Side-chain recognition at the LeuA allosteric domain

A lone tyrosine is the largest aromatic residue in a site otherwise rich in valines and dotted with charges. It belongs to the target, the allosteric (dimerisation) domain-containing protein of 2-isopropylmalate synthase LeuA from an Actinomycetes bacterium. The structures and outcomes described here are computed, not measured, and real binding may differ.

Target sequence: MTHQLYFKVCGYKVVSERSTREGARVQAIVEVEVARAFVRRAATGVGPVHALDNALRLCLEERFPEIEGVRLSDYRVSVVDAADGTGARVKVLVEAADGHGRWAAERTSPNILEASFEALCETAATGIERGRSILAGSNGLDKRAAS

Starting binder sequence: SEERKETLKSFIKLLVQILYAIAWFNEEAAELASSLEVSDEELDGMSEEELEELLDELIADFRDFVDSNPEQSEQMQEILNKFEEIIERYRSNS

In silico complex, binder last:
């Protein structure tokens, strides 16, 4: 929800491939709409969530350089019962940080990639918002500086 | 039954997905997940008994992995304990 102020998710794809020599390598492709333009980027990671985060950042970095100051500081998964008692779901918490604080997003789904990606998008959007607020305050101080 | 088979398949898929997700910070978890990966086609071809056996094997493999990696194991132990609890409850009610 919050991320829609900055971008809309069009889709993602994850391709897992076994690589015994370079470790586990996964590719993710993420497509978003930013300022009415579609941006599609691919990235790799040691697992699907890492690859999704990398690809999402590549989609956002040109328009939102603030994302460079955002780092993921925690990723937690817990298993929860399905509401009807006949299955399992996962609850995902993603924590991110910048030089000024930490924040988190939490999502629940029977599909861990969906929960993880939605949480990643939310933490990214919050990080962009935080960075823009910091920059706006800084610009105001600069305007008052005498030349 | 078909309902029971679908539930068993969902447990299997979720367990493998969890291993892949935590691979972000654990290369051995990624290797394990890759070795345990089962396609939808393979699962659809299994009997209920075969699905039960596969689930037990996956849980045992995951438990062995957790026991072998104590410095990374607290979250994984919580995941496994909860997952086993849910499965045991499901089996008791069926």

The binder, a 94-residue helical miniprotein, initially engages through helices 1 and 5. On helix 1, Ala21 and Trp24 lie against that tyrosine, the target's Tyr75. Helix 5 follows the target strand from Arg76 to Asp81. This starting design is the first lead, and each variant is built on the current lead and compared with it.

1. Glu31 to Asp with Tyr90 to Asn, binder against the target: no predicted change from the current lead. On helix 2, Glu31 has no persistent partner, and the shorter Asp only grazes the target's Ala24. On helix 5, Tyr90 brushes the target's Gly85, while Asn brushes Thr86. Both positions seem too peripheral for these replacements to matter, and the lead is unchanged.

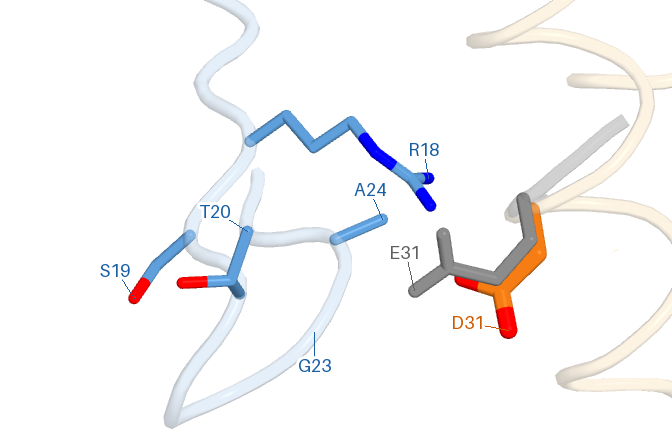
Glu31 to Asp near the target's Arg18, Thr20 and Ala24, with the old side chain gray, the new one orange and target residues blue. Only one of the repeated predictions is pictured each time, with dashes for its possible hydrogen bonds; the discussion ignores those that don't recur across predictions.

2. Incorporating Glu31 to Ala is not expected to alter affinity. Neither side chain holds a lasting contact with the target. Since the carboxylate can be removed without apparent cost, its charge probably contributes little to recognition. The lead keeps Glu31.

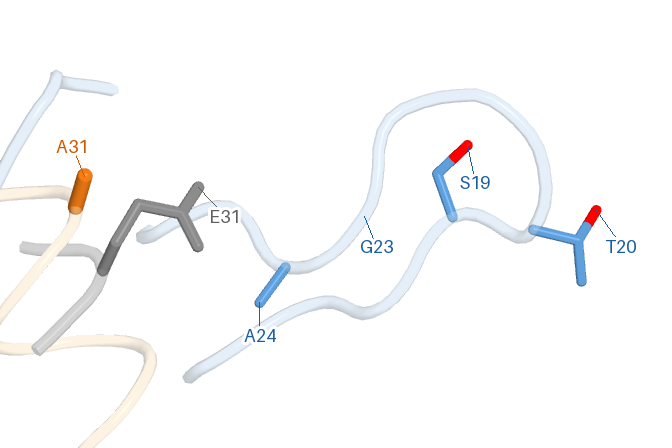
Glu31 to Ala near the target's Ser19, Thr20, Gly23 and Ala24.

3. Taken together, Tyr20 to Ile, Ile86 to Leu and Arg89 to Lys appear to disfavor binding in the model. In the lead, Tyr20 on helix 1 rests on the target's Pro48. On helix 5, Ile86 meets the target's Val80, Asp81 and Ala88, and Arg89 forms a salt bridge with Asp81. The variant cannot be placed reliably, so its contacts are unknown. Even conservative replacements change branching or the reach of a charge, but none can be blamed individually, and all are dropped.

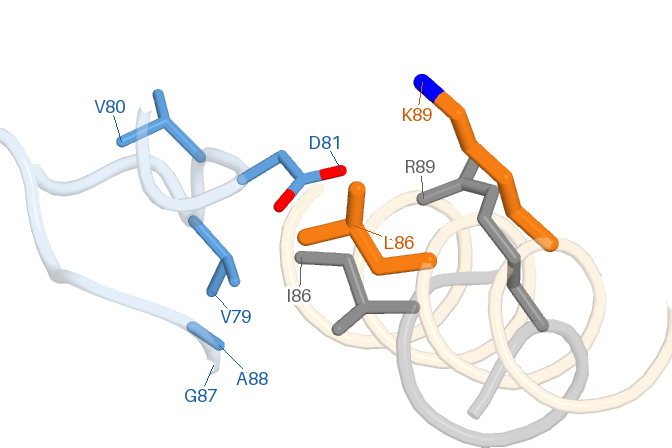
Ile86 to Leu and Arg89 to Lys beside the target's Val80, Asp81 and Ala88.

4. Versus the current lead, the variant with Lys82 to Leu, Phe83 to Val and Tyr90 to His is predicted to bind worse. Lys82 and Phe83 of helix 5 both cover the target's Val79, and Lys82 also pairs with Asp81; Tyr90 is marginal. No dependable arrangement emerges for the variant. Leu offers no polar group to the aspartate and Val has less reach than Phe, so either could explain the decline. The lead stands.

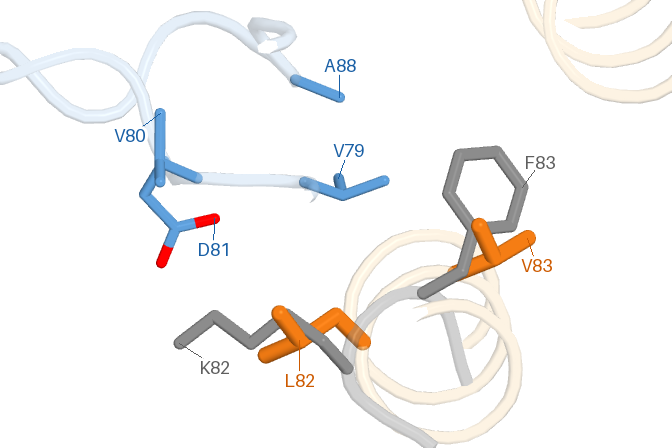
Lys82 to Leu and Phe83 to Val beside the target's Val79 and Asp81.

5. The binder bearing Ile18 to Leu and Ala21 to Ile is modelled to engage the target less tightly than the current lead does. Both positions lie on helix 1, where Ile18 contacts the target's Val90 and Ala21 nestles against Tyr75 and Ile112. The variant's placement is uncertain. A branched side chain may not fit where a methyl group already reaches the target, although the replacement at 18 could also contribute. Neither is kept.

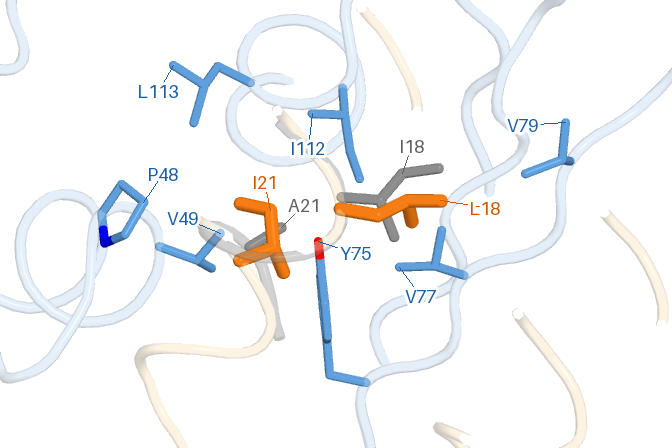
Ala21 to Ile and Ile18 to Leu near the target's Tyr75, Val77 and Ile112.

6. Introduced into this binder, Phe25 to Glu, Gln75 to Glu and Lys82 to Arg are predicted to be neutral for binding. Phe25 on helix 1 only skims the target's Tyr75, and Glu loses that touch. On helix 5, Glu75 behaves like Gln75, lying against the target's Arg76 and hydrogen bonding to the Val77 backbone. Arg82 stays on the target's Val79, trading the Asp81 salt bridge for a hydrogen bond to the Val79 backbone. That bridge therefore seems replaceable. The lead remains as it is.

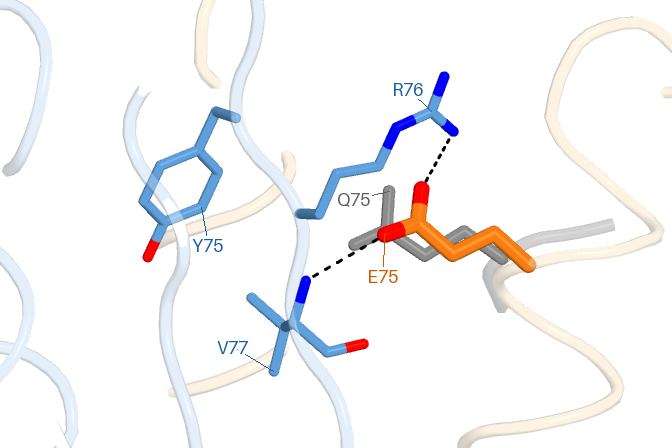
Gln75 to Glu beside the target's Tyr75, Arg76 and Val77.

7. Phe11 to His with Lys82 to His, binder against the target: no computed change from the current lead. On helix 1, Phe11 covers the target's Gly87 and Ala88, whereas His retains only Ala88. His82 still rests on the target's Val79 and reaches Asp81 with a hydrogen bond instead of a salt bridge. Elsewhere, the binder's Leu14 and Ile18 pick up the target's Val79 and Val77 respectively, while Ile86 leaves Asp81. Gains and losses seem to balance, and the pair is not adopted.

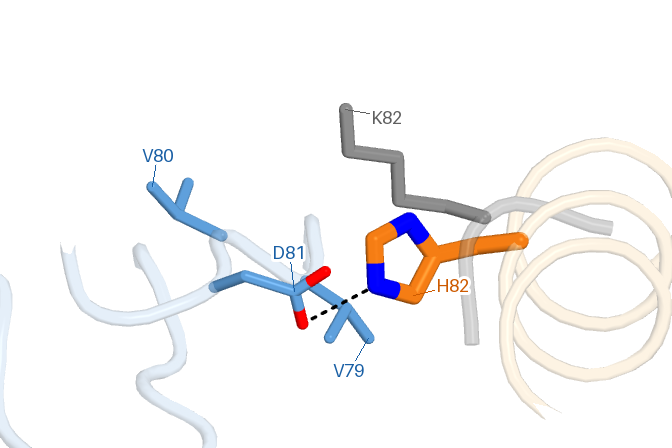
Lys82 to His beside the target's Val79, Val80 and Asp81.

8. Incorporating Phe11 to Tyr and Leu14 to Arg is expected to reduce affinity. In the lead, these helix 1 residues cover a nonpolar patch of the target, Phe11 on Gly87 and Ala88, and Leu14 on Ala88 and Val90. The model finds no convincing fit for the variant. Burying a charged guanidinium group there would be costly, making Arg14 the likelier cause, though the added hydroxyl at 11 is not cleared. Both are discarded.

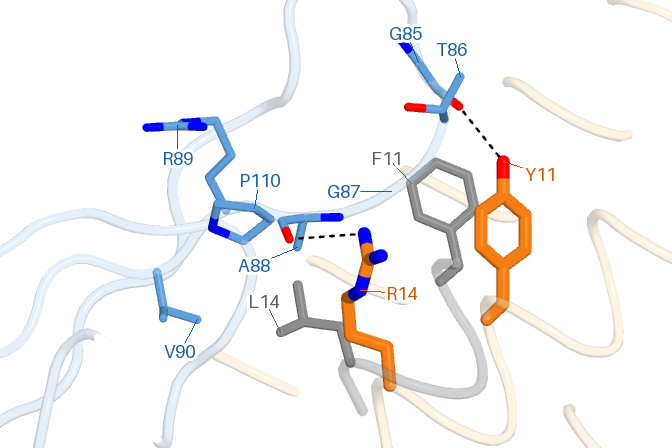
Leu14 to Arg and Phe11 to Tyr near the target's Gly87, Ala88 and Val90.

9. Taken as a pair, Gln17 to Phe and Ala21 to Leu appear to disfavor modelled binding. Gln17 and Ala21 sit a turn apart on helix 1 and share the target's Ile112, with Ala21 also meeting Tyr75. The variant's position on the target is unresolved. As in variant 5, enlarging residue 21 accompanies a decline, which suggests crowding, although neither variant isolates it. The lead is retained.

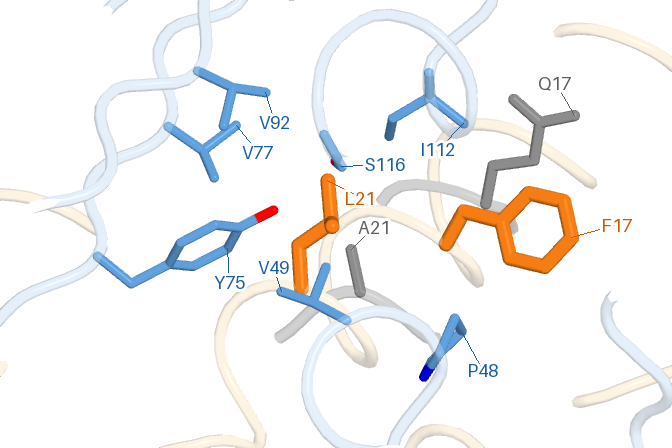
Ala21 to Leu and Gln17 to Phe near the target's Tyr75 and Ile112.

10. Versus the current lead, Ala30 to Tyr is predicted to bind better. Ala30 on helix 2 only just reaches the target's Val46, whereas the tyrosine ring settles against Ala24 and Val26. The gain belongs to this single replacement and plausibly comes from covering nonpolar surface beyond the reach of a methyl group. This variant becomes the lead.

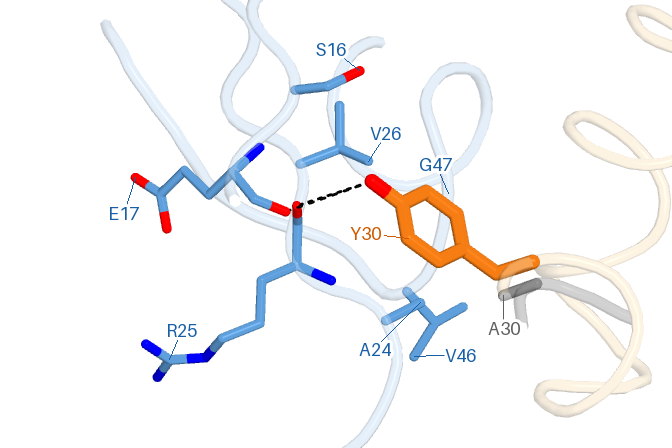
Ala30 to Tyr near the target's Ala24, Val26 and Val46.

11. The binder bearing Glu27 to Ile, Tyr30 to Glu and Glu31 to Leu is predicted to engage the target far less tightly than the current lead does. Of these helix 2 residues, only Tyr30 has firm partners in the lead, the target's Ala24 and Val26. The variant yields no trustworthy complex. Putting a carboxylate in place of the ring on a nonpolar patch is a likely cause, but the other replacements may share the responsibility. All three are set aside.

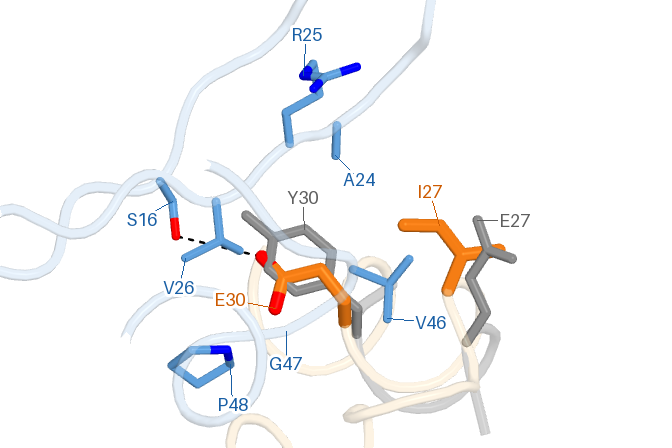
Tyr30 to Glu and Glu27 to Ile near the target's Ala24, Val26 and Val46.

12. Introduced into this binder, Glu27 to Val is a predicted setback for binding. Neither residue makes a sustained contact with the target, and the only loss is distant, between the binder's Ile86 and the target's Val79. The contacts do not readily explain the result. Beta-branched residues suit helices less well than Glu, which might also apply to Ile27 in variant 11. Glu27 stays.

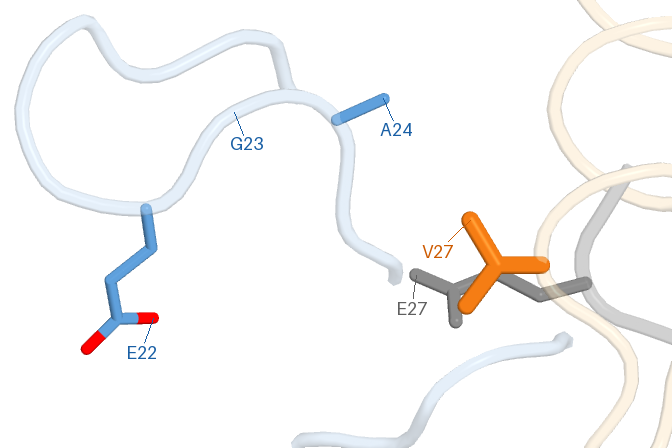
Glu27 to Val near the target's Glu22, Gly23 and Ala24.

13. Trp24 to Tyr with Ile86 to Val and Ser92 to Ala, binder against the target: a predicted improvement on the current lead. Trp24 lies among the target's Val49, His50, Asp53, Leu72 and Tyr75. The smaller tyrosine gives up Tyr75, keeps the rest and adds a hydrogen bond to Asp53. Val86 retains the target's Asp81 but not Val79, Val80 or Ala88, and position 92 on helix 5 stays clear of the interface. The binder's Gln75 gains a hydrogen bond to the backbone of the target's Tyr75, while Leu14 loses the target's Arg89. The new polar contacts may outweigh the lost packing, but credit cannot be divided. All three replacements are carried forward.

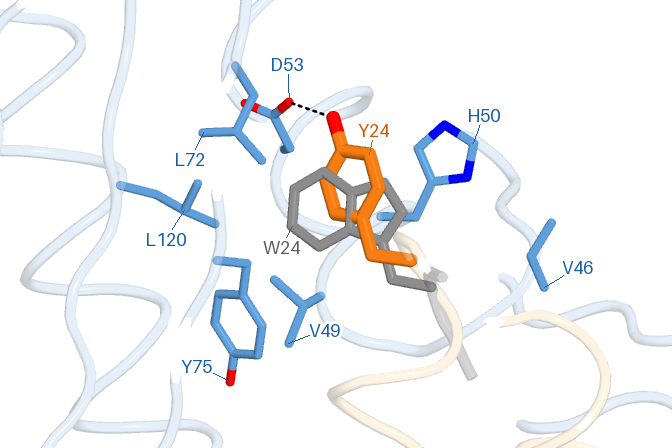
Trp24 to Tyr among the target's Val49, His50, Asp53, Leu72 and Tyr75.

14. Incorporating Tyr20 to Lys and Glu85 to Gly is expected to boost affinity. Lys20 rests on the target's Pro48 as Tyr20 does, presumably through its methylene groups, so a ring seems unnecessary here. Position 85 on helix 5 has no regular partner before or after. The binder's Tyr30 exchanges the target's Ala24 for Arg25. These small shifts leave the gain unexplained, and both replacements enter the lead.

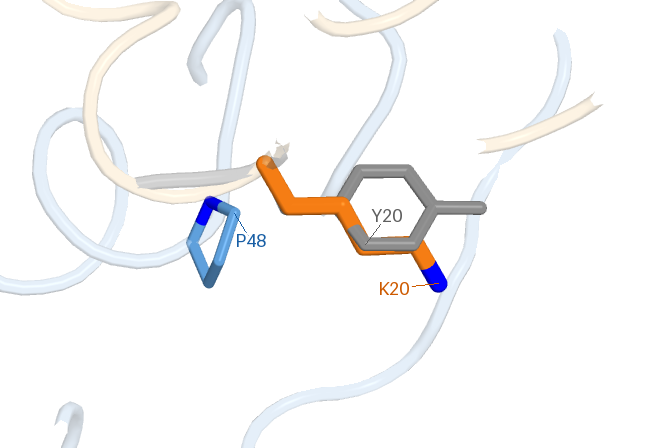
Tyr20 to Lys beside the target's Pro48.

15. Taken together, Gln17 to Ala and Ser34 to Glu appear to favor binding in the model. In this lead Gln17 only grazes the target's Ile112, and Ala does the same. Ser34 on helix 2 lacks a stable partner, but the longer, acidic Glu lies along the target's Arg18 and forms a salt bridge with it. The binder's Tyr30 regains the target's Ala24 and hydrogen bonds to Ser16, and Tyr24 recovers Tyr75. Meanwhile, the binder's Thr7 loses its hydrogen bond to the target's Thr86 backbone, and Ile18 leaves Val77 and Ile112. The charge pair is an attractive explanation, though it is not tested alone. Both replacements are kept.

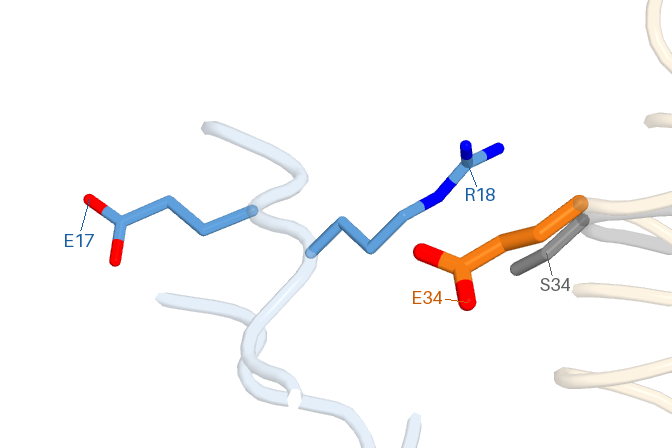
Ser34 to Glu beside the target's Glu17 and Arg18.

Variant 15 is the best design overall. It is predicted to bind far better than the starting binder, with a confidently modelled interface.

Final binder sequence: SEERKETLKSFIKLLVAILKAIAYFNEEAYELAESLEVSDEELDGMSEEELEELLDELIADFRDFVDSNPEQSEQMQEILNKFEGVIERYRANS

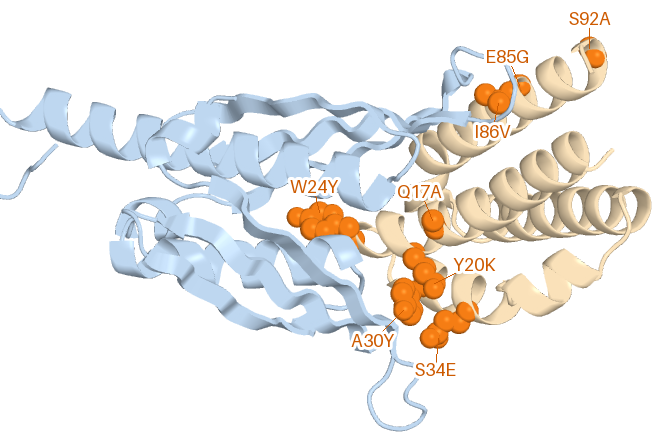
The final complex, with the target pale blue, the binder pale orange and side chains that differ from the start shown as orange spheres.

The predictions favor a binder that holds this target with three helices. On helix 1, they favor a ring at 11 and nonpolar Leu14 over the target's Gly87, Ala88 and Val90, Lys20 on Pro48, a small Ala21 against Tyr75 and Ile112, and Tyr24 among Val49, His50, Leu72 and Tyr75. On helix 2, the clearest preference is Tyr30 over the target's Ala24 and Val26, accompanied by Glu27, which finally rests on Val46, and an acidic residue at 34 facing Arg18. On helix 5, they favor Gln or Glu at 75 to bond with the target's Val77 backbone, Ile79 on Val77, Lys, Arg or His at 82 and Phe83 over Val79, Val86 near Val80 and Ala88, and Arg89 opposite Asp81.

The predictions disfavor Val at 27. They also caution against bulk at 17 and 21, a charge at 14 or 30, and the combined loss of the polar group at 82 and the ring at 83, although these warnings rest on replacements made in groups.